Scientist: This site poses a mixed problem. An exposed helix offers greasy side chains with acidic ones right beside them, and a nearby loop adds aromatic rings, a proline and another acid. A binder has to bury the grease without stranding the charges. The target is a Mov34/MPN/PAD-1 family protein from an unclassified Chloroflexota bacterium.
Target sequence: MVGPGPGPGQVPGPAPVVLPAALRDELVAWAHAGYPNEACGIVAGDRGGLDGGSALRFHALANAAASPYRYLIDPGEQLHVMLAIDDADEVVWGIFHSHVRSPAEPSPTDIGLAFYPDALYLICSLADMDAPDVRAWRIVGGEVAEVPLEIG
The binder is a 76-residue helical miniprotein, and this is the first parent.
Starting binder: QEEEEEEVEEIKEEMEEFFERASERVGDRAFEYLIDLFRQVMEQAPFSAFEYRRALRFIRKQFEKAVERARRRRRR

Structure prediction before any mutation:
């Protein structure tokens, strides 16, 4: 007998996800390097972060907006990275950006621009420069749920 | 030089035809976003013919994923 699914009106939270310590360090270093502007990039994996994939490589990208309040990845740069990921037989595992002053939580703009349904959305807050806070989020159809992140 | 320019234009036409057909079949937000990204690249900085061929192969893979997502939606 198969066990019952989640109860009515509830959505189970996403399973915890492992972010390798070396990759977390790369994300934080990139966030620091971008300060006082938002930093951004793409994490490649063997499957999507919400699909149980392993994070394999960080592709740091310049913030074309050059802004402490938002980020923009140049379309040509984005496509080149996506092609490099595909050439490696990898996929987009997660999408990364930093927040300069706000918490590591997606803004309404972040939610509206979340087009990768299988990817984690990783946000590093530098609100405390001495204690960068990296959190991960599922954003699908405007619905937001934090994904517990384990540093491995 | 002129031969590569013709080849690039042929690939762009092939891509746009593919985008139109594929978009009508699946209605997938992730795929639509990717199509828009490709259109922006085609208007801004030209890729070589080789790079466009890589891009075309990539976008076809993404279409297959979009088809799979659409099939899951129809089932639930």
């Amino acid at each position: 007998m198969v066990g019952p699914g989640p109860g009515p009106g509830q959505v189970p939270g996403p399973a915890p996800v492992v972010l390798p310590a070396a990759l977390r360090d790369e994300l934080v270093a990139w966030a620091h390097a971008g300060y006082p502007n938002e930093a951004c990039g793409i994490v490649a994996g063997d499957r999507g972060g919400l699909d149980g994939g392993s994070a394999l490589r960080f592709h740091a990208l310049a913030n074309a907006a050059a802004s402490p309040y938002r980020y923009l990845i140049d379309p040509g740069e984005q496509l080149h990275v996506m092609l490099a990921i595909d050439d490696a037989d990898e996929v987009v595992w997660g999408i990364f950006h930093s927040h300069v002053r706000s918490p590591a939580e997606p803004s309404p703009t972040d939610i509206g621009l979340a087009f990768y349904p299988d990817a984690l959305y990783l946000i590093c807050s530098l609100a405390d420069m001495d204690a960068p806070d990296v959190r991960a989020w599922r954003i699908v159809g405007g619905e937001v749920a934090e994904v517990p992140l384990e540093i491995g | 030089q002129e031969e590569e320019e013709e080849e690039v234009e042929e690939i762009k036409e092939e891509m746009e035809e593919f985008f139109e057909r594929a978009s009508e079949r699946v209605g997938d937000r992730a795929f639509e976003y990717l199509i828009d990204l490709f259109r922006q690249v085609m208007e801004q900085a030209p890729f070589s013919a080789f790079e466009y061929r890589r891009a075309l192969r990539f976008i076809r893979k993404q279409f297959e994923k979009a088809v799979e997502r659409a099939r899951r939606r129809r089932r639930r």

Colleague: Keep one caution in mind: the structures are models, and every shift in binding here is a computed estimate, not a laboratory measurement. On the target, Pro75 to Asp87 form the helical part of the site and Phe115 to Ala119 the loop. The binder meets them mostly with its second and third helices.

Scientist: Start with the double mutant Val41Pro and Phe47Met. Binder Val41, on helix 2, packs against target Pro75 and Leu79; binder Phe47, in the loop after it, covers Leu79 and His80.

Colleague: Predicted affinity is lower, so the parent stays. Pro41 keeps only Leu79, and Met47 has no lasting contact. Losing the aromatic ring probably costs greasy cover, though proline may also disturb the helix, and the pair can't be separated.

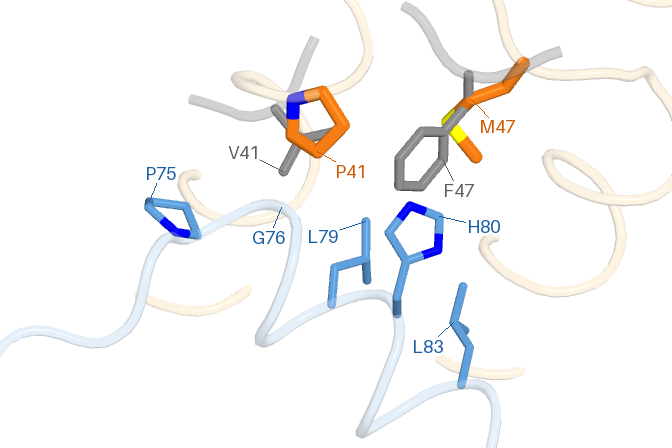
Val41Pro and Phe47Met near target Pro75, Leu79 and His80, with the old side chains gray, the new ones orange and the target's residues blue. Throughout, dashed lines are the polar contacts of just the one model drawn; the description keeps to bonds found in a majority of the models.

Scientist: Next, Val41Leu with Glu51Leu. Val41 is as before, and Glu51, on helix 3, only grazes target His80.

Colleague: This mutant is also predicted to bind more weakly, and the parent is kept. Leu41 touches Leu79 but not Pro75, Leu51 merely brushes Leu83, and Phe47 loses His80. Arg54 gains a salt bridge to Asp86, which evidently doesn't compensate. Perhaps the larger Leu41 fits less well, but either substitution could be responsible.

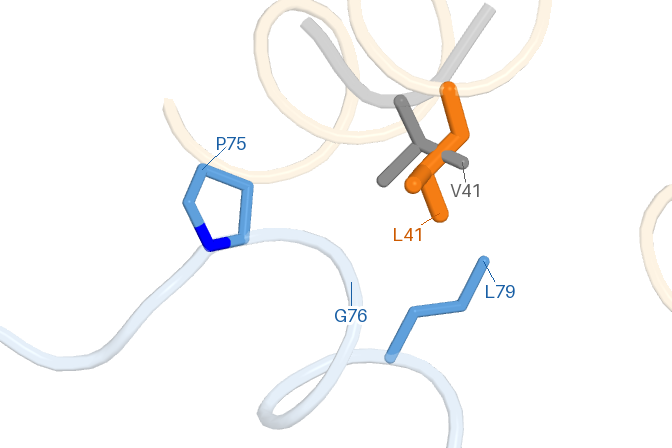
Val41Leu beside target Pro75, Gly76 and Leu79.

Scientist: Now a single substitution, Phe50Ala, at the start of helix 3. Phe50 has no steady contact with the target.

Colleague: It is predicted to improve binding, and it becomes the parent. Ala50 touches nothing on the target either. The changes are nearby: binder Arg54 hydrogen-bonds to the backbone of Leu83, and Phe58 reaches Leu79. Removing a bulky ring may let helix 3 settle closer, but that is a guess.

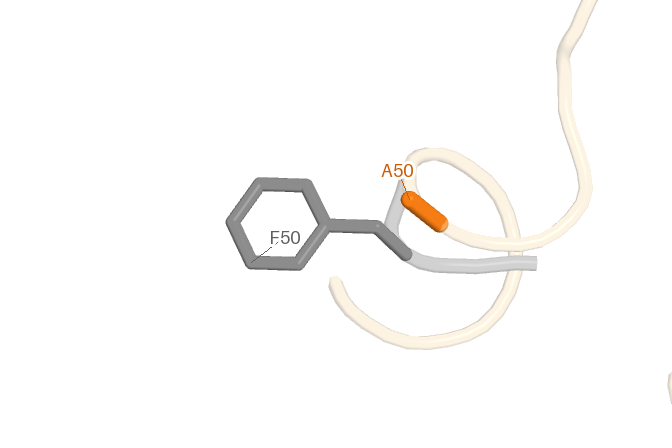
Phe50Ala on the binder, with no target residue close enough to be drawn.

Scientist: On that parent, Tyr33Ser and Phe58Tyr. Tyr33, on helix 2, packs on the loop residues Phe115 and Tyr116. Phe58, on helix 3, sits over Leu79, Met82, Leu83 and Asp86.

Colleague: Predicted affinity is higher again, and both substitutions carry forward. Ser33 still touches Phe115 and Tyr116, and its side chain adds a hydrogen bond to the backbone of Phe115. Tyr58 keeps everything except Leu79, while Arg54 loses its bond to the Leu83 backbone. A small polar side chain seems to suit the loop, though the gain belongs to the pair.

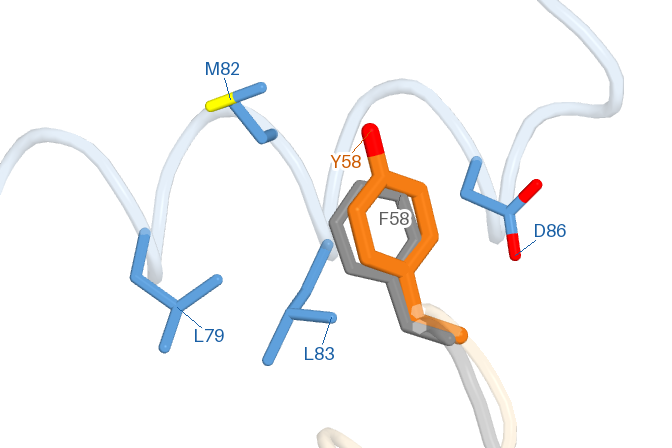
Phe58Tyr against target Leu79, Met82, Leu83 and Asp86.

Scientist: What about Ala45Leu with Phe47Thr, both in the loop between the helices? Ala45 just grazes Gly76, and Phe47 now covers Gly76, Leu79 and His80.

Colleague: This mutant is predicted to bind much more weakly, so the parent holds. Leu45 packs on Gly76, but Thr47 has no steady contact, and Ser33 loses both its hydrogen bond and its contact with Tyr116. Threonine is probably too small and polar to replace the ring, although Leu45 may share the blame.

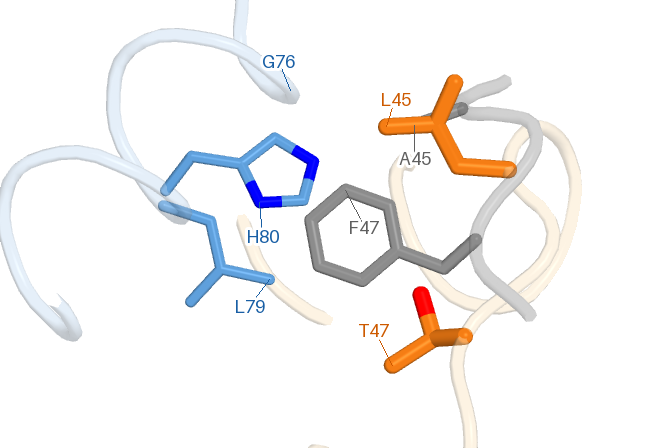
Ala45Leu and Phe47Thr near target Gly76, Leu79 and His80.

Scientist: Then Glu51Arg and Arg54His, both on helix 3. In this parent Glu51 hydrogen-bonds to His80, and Arg54 packs on Leu83 while forming salt bridges to Asp86 and Asp87.

Colleague: The predicted loss is large, and the parent is unchanged. Arg51 shifts to Leu83 and gives up His80. His54 keeps a hydrogen bond to Asp86 and touches Leu83 and Asp87, but both salt bridges are gone. Weaker charge pairing with the two acids is a likely factor, though not a separable one.

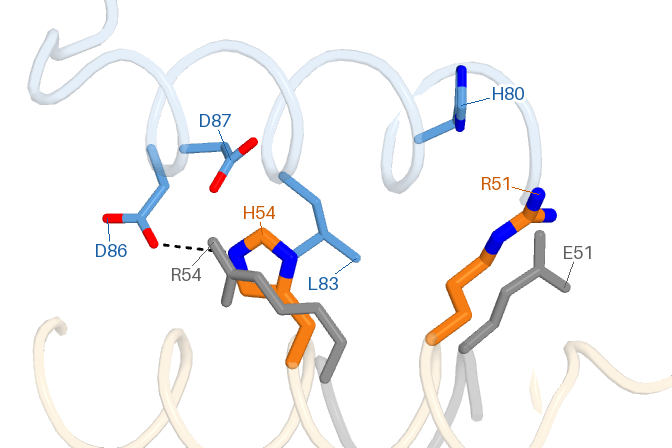
Glu51Arg and Arg54His facing target His80, Leu83, Asp86 and Asp87.

Scientist: Ala45Pro and Arg69Ile come next. Ala45 still grazes Gly76, and Arg69, far along helix 3, comes just within reach of Asp118.

Colleague: Together they are predicted to impair binding, and the parent remains. Neither new side chain holds a contact. Gln44 picks up hydrogen bonds to Asp74 and to the backbone of Gly76, yet Glu51 loses His80. Isoleucine can't offer Asp118 a positive charge, which may matter, but the proline is an equal suspect.

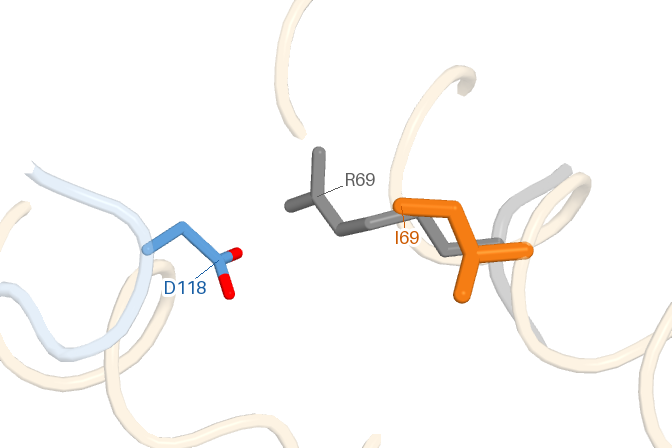
Arg69Ile near target Asp118.

Scientist: Try Gln44Ala with Arg54Lys. Gln44, at the end of helix 2, lightly touches Pro75; Arg54 has Leu83 and its two acids.

Colleague: Predicted affinity drops, and the parent stays in place. Ala44 touches nothing. Lys54 keeps Leu83 and the salt bridge to Asp87 but loses the one to Asp86. So retaining the positive charge isn't enough to rescue this pair, perhaps because lysine engages only one acid.

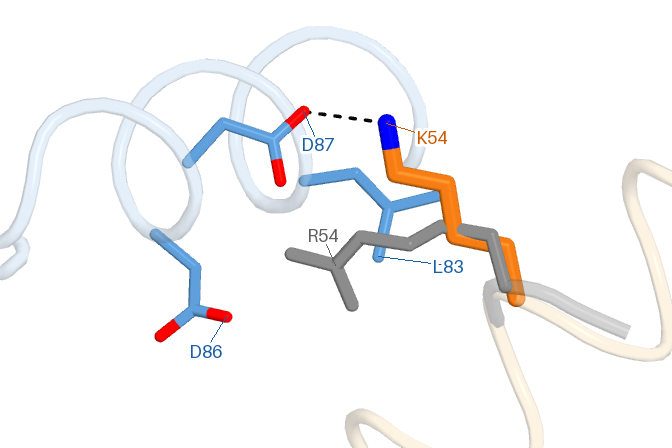
Arg54Lys with target Leu83, Asp86 and Asp87.

Scientist: Leu37Trp and Phe47Met. Leu37, in the middle of helix 2, packs on Pro75 and Gln78, and Phe47 has its usual three partners.

Colleague: It is predicted to bind far more weakly, so nothing carries over. Trp37 actually adds Leu79 to its contacts. Met47 keeps only Leu79, and Arg29 and Gln40 lose Pro117 and Pro75 respectively. The bulk of tryptophan may push neighbors away, but the contacts alone don't settle it.

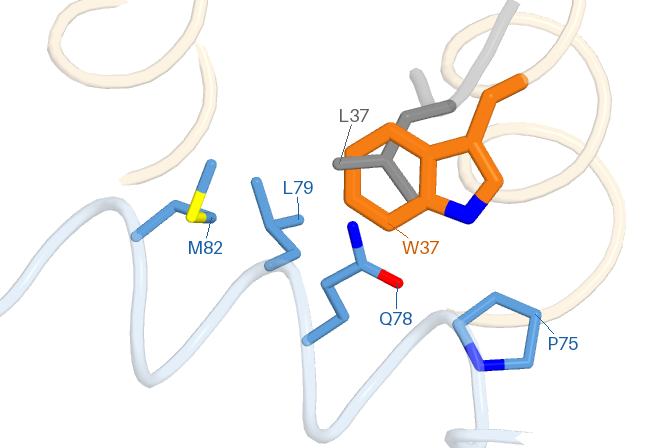
Leu37Trp among target Pro75, Gln78, Leu79 and Met82.

Scientist: Arg29Ala and Arg54Met remove two positive charges. Arg29, early in helix 2, packs on Pro117; Arg54 is the residue between Asp86 and Asp87.

Colleague: This mutant, too, is predicted to bind more weakly, leaving the parent as it was. Ala29 still rests on Pro117, whereas Met54 barely reaches Leu83 and has no salt bridge. The uncharged side chain beside two acids is the likelier problem, but that remains an inference.

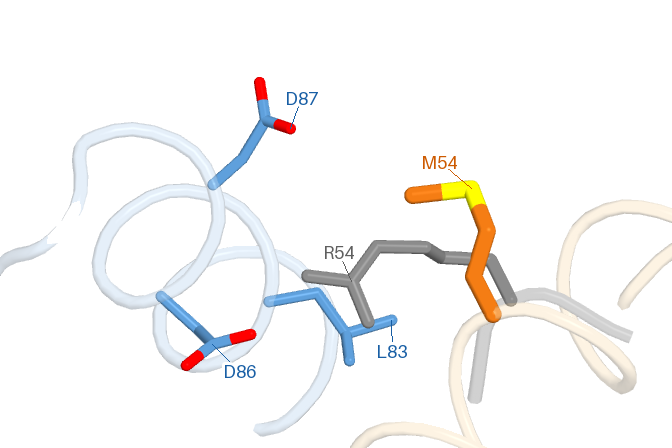
Arg54Met by target Leu83, Asp86 and Asp87.

Scientist: A single substitution again: Ala55Met on helix 3. Ala55 lightly touches Leu79 and Leu83.

Colleague: It is predicted to impair binding, and alanine is retained. Met55 packs on Leu79, but at the loop Arg29 trades Pro117 for Phe115, and Ser33 loses its hydrogen bond and Tyr116. The extra bulk probably shifts the helices, so a local contact is gained at a distant cost.

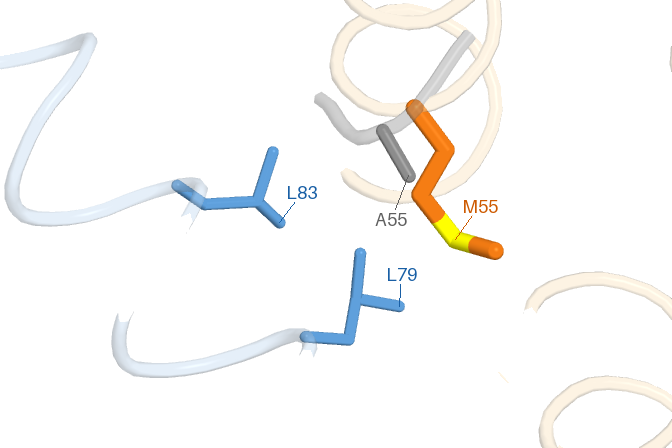
Ala55Met next to target Leu79 and Leu83.

Scientist: Leu37His, alone. Leu37 still packs on Pro75 and Gln78.

Colleague: Here the predicted fall in affinity is large, and Leu37 stays. The model gives no dependable placement for this mutant, so its contacts can't be read. A more polar ring in a greasy position is a plausible reason.

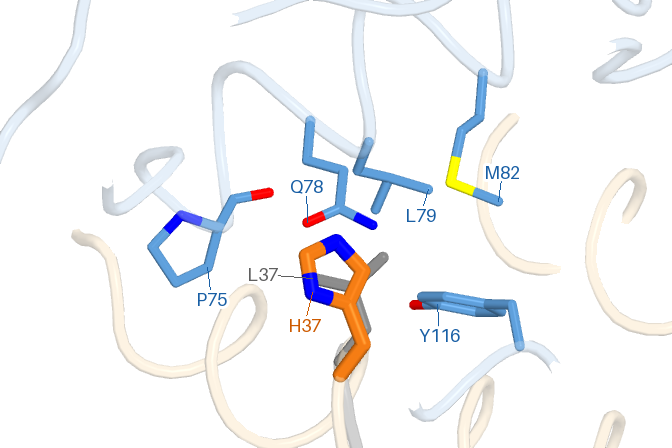
Leu37His laid onto the earlier design's pose, near target Pro75, Gln78, Leu79, Met82 and Tyr116.

Scientist: Now Ala30Gln and Pro46Asp. Ala30, on helix 2, just grazes Asp118, and Pro46, in the loop, has no steady contact.

Colleague: The pair is predicted to bind more tightly and becomes the new parent. Gln30 packs on Tyr116, Pro117 and Asp118, and its side chain hydrogen-bonds to the backbone of Asp118. Asp46 touches nothing on the target. The longer polar side chain probably helps by reaching the loop, though Asp46 could contribute indirectly.

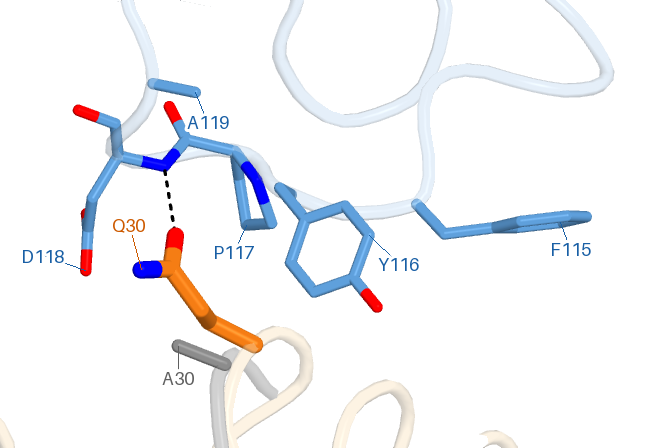
Ala30Gln reaching target Tyr116, Pro117 and Asp118, with Phe115 and Ala119 nearby.

Scientist: On this parent, Arg29Glu and Tyr58Phe. Arg29 packs on Pro117, and Tyr58 on Met82, Leu83 and Asp86.

Colleague: Predicted affinity is essentially unchanged, so the parent is kept. Glu29 still touches Pro117, and Phe58 regains Leu79 while holding the rest. The ring at 58 seems to matter more than its hydroxyl, unless two opposite effects cancel.

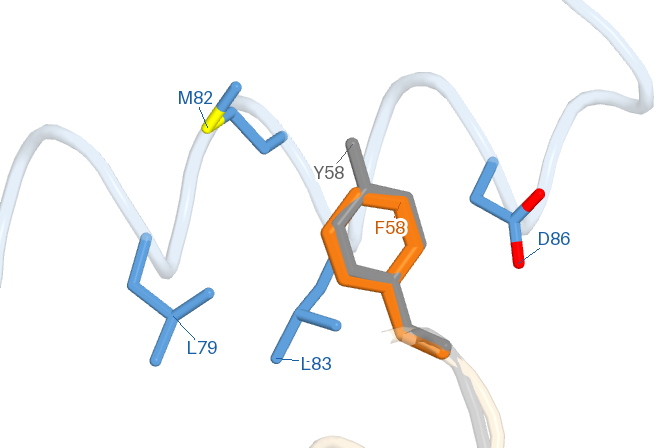
Tyr58Phe over target Leu79, Met82, Leu83 and Asp86.

Scientist: Ser33Leu with Glu51Ser. Ser33 packs on Phe115 and Tyr116 and hydrogen-bonds to the Phe115 backbone; Glu51 hydrogen-bonds to His80.

Colleague: The mutant is predicted to bind much more weakly, and both old residues remain. Leu33 touches only Phe115, Ser51 touches nothing, and Gln30 loses its hold on Pro117 and Asp118. Leucine can't make the side-chain hydrogen bond that serine does, which may explain part of the damage.

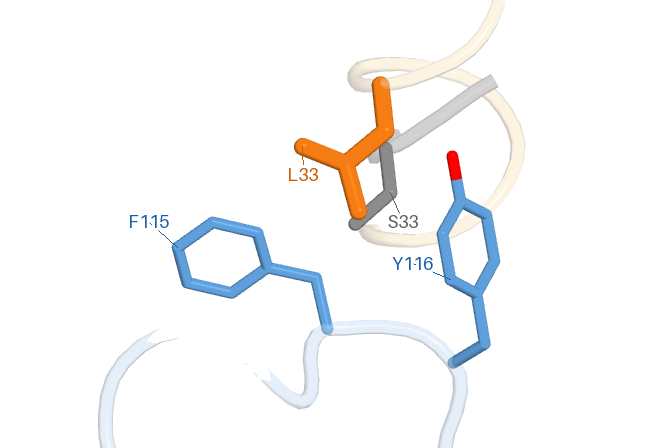
Ser33Leu at target Phe115 and Tyr116.

Scientist: Leu34Glu and Lys65Gln. Leu34, on helix 2, packs on Met82, and Lys65, on helix 3, only grazes Val91.

Colleague: No real change is predicted, and the parent stands. Glu34 leaves Met82 to pack on and hydrogen-bond with Tyr116, and Leu37 gains Leu79. Gln65 makes no steady contact, while Gln30 loses Asp118 and Ser33 its hydrogen bond. New and lost contacts may roughly balance.

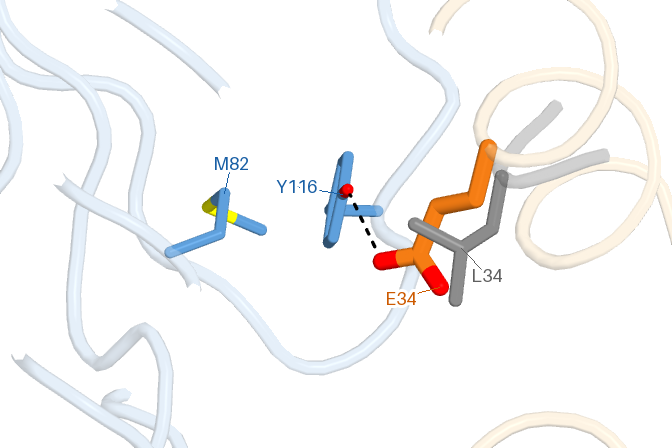
Leu34Glu between target Met82 and Tyr116.

Scientist: Gln44Met and Arg54Leu. Gln44 grazes Pro75; Arg54 packs on Leu83 and Asp86, with salt bridges to Asp86 and Asp87.

Colleague: Binding is predicted to suffer badly, so the parent survives. Met44 packs on Pro75, but Leu54 barely meets Leu83. Gln30 also loses Asp118, and Leu34 loses Met82. Leucine can't pair with the acids, which is the simplest reading of a combined result.

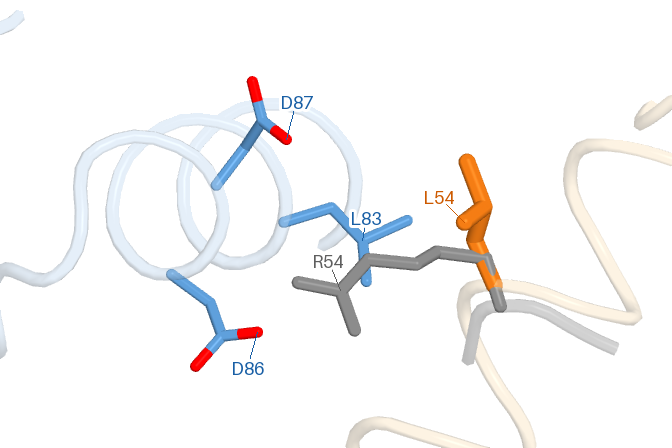
Arg54Leu opposite target Leu83, Asp86 and Asp87.

Scientist: Gln1Met and Arg29Glu. Gln1, at the loose N-terminus, touches nothing, and Arg29 packs on Pro117.

Colleague: The predicted affinity hardly moves, and the parent is retained. Met1 has no contact, and this time neither does Glu29. The Pro117 contact at position 29 looks dispensable here.

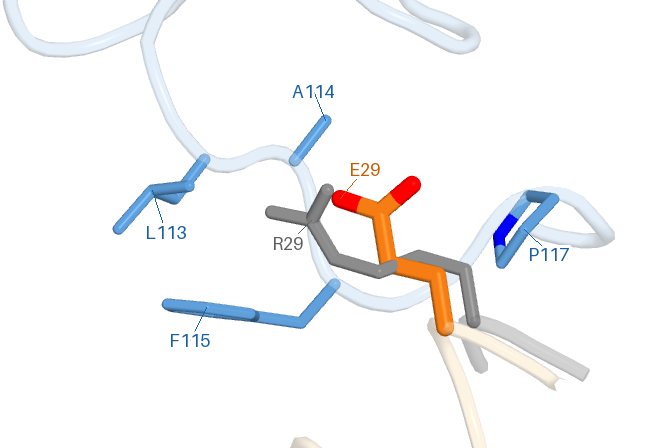
Arg29Glu near target Leu113, Ala114, Phe115 and Pro117.

Scientist: And Arg29Lys with Leu37Ile? Arg29 packs on Pro117, and Leu37 on Pro75 and Gln78.

Colleague: Predicted affinity is lower, and the parent is unchanged. Ile37 keeps both contacts, and Lys29 only brushes Phe115. Gln30 loses Pro117 and Asp118, so the visible damage is at the loop. The branched isoleucine may fit differently from leucine, but the contacts don't show which substitution is at fault.

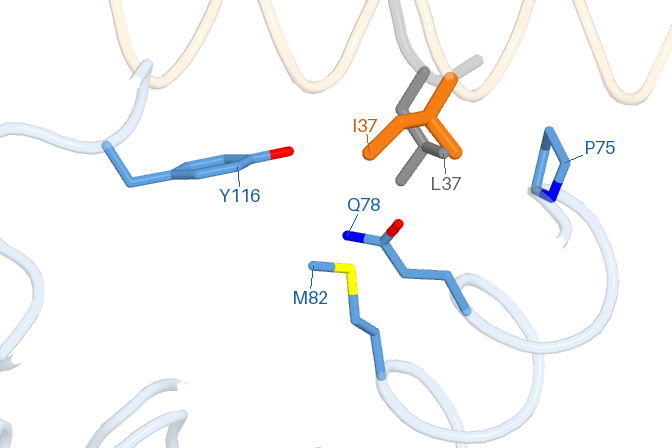
Leu37Ile by target Pro75, Gln78, Met82 and Tyr116.

Scientist: So which design stands at the end, and what does it carry?

Colleague: The parent with Phe50Ala, Tyr33Ser, Phe58Tyr, Ala30Gln and Pro46Asp is the best of all, and its predicted affinity is far higher than the starting design's.
Final binder: QEEEEEEVEEIKEEMEEFFERASERVGDRQFESLIDLFRQVMEQADFSAAEYRRALRYIRKQFEKAVERARRRRRR

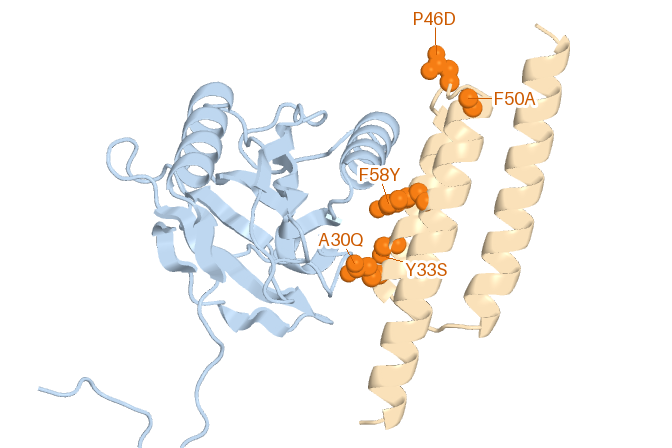
The whole final complex, target pale blue and binder pale orange, with the side chains that differ from the start as orange spheres.

Scientist: What does this target want from a binder, then?

Colleague: The predictions favor a greasy center with polar edges. On helix 2, position 37 wants leucine: histidine alone is predicted to be very costly, and tryptophan and isoleucine also fare worse, though in pairs. Val41 and the aromatic Phe47 cover Pro75, Leu79 and His80, and no replacement tried at either helps, again always in pairs. Position 58 wants an aromatic ring, with tyrosine and phenylalanine looking similar.

Scientist: And the charged and polar positions?

Colleague: Arg54 faces Asp86 and Asp87, and histidine, lysine, methionine and leucine all come out worse, each alongside another substitution. Keeping arginine is the safest reading. Glu51, which can hydrogen-bond to His80, is likewise best left alone. At the Phe115 to Asp118 loop, small or flexible polar side chains look favorable: Ser33 and Gln30 both arrive in improved pairs, and both reach the backbone.

Scientist: What should a designer avoid?

Colleague: Avoid added bulk where helix 3 runs close: Ala55Met is predicted to hurt, and trimming Phe50 to alanine to help, each on its own. Don't judge a substitution by its local contacts alone, because several mutants gain one and still lose affinity. Positions 29 and 34 appear more tolerant, since glutamate at either leaves the prediction about level. All of this is what the models favor; whether any of these designs truly binds is unknown.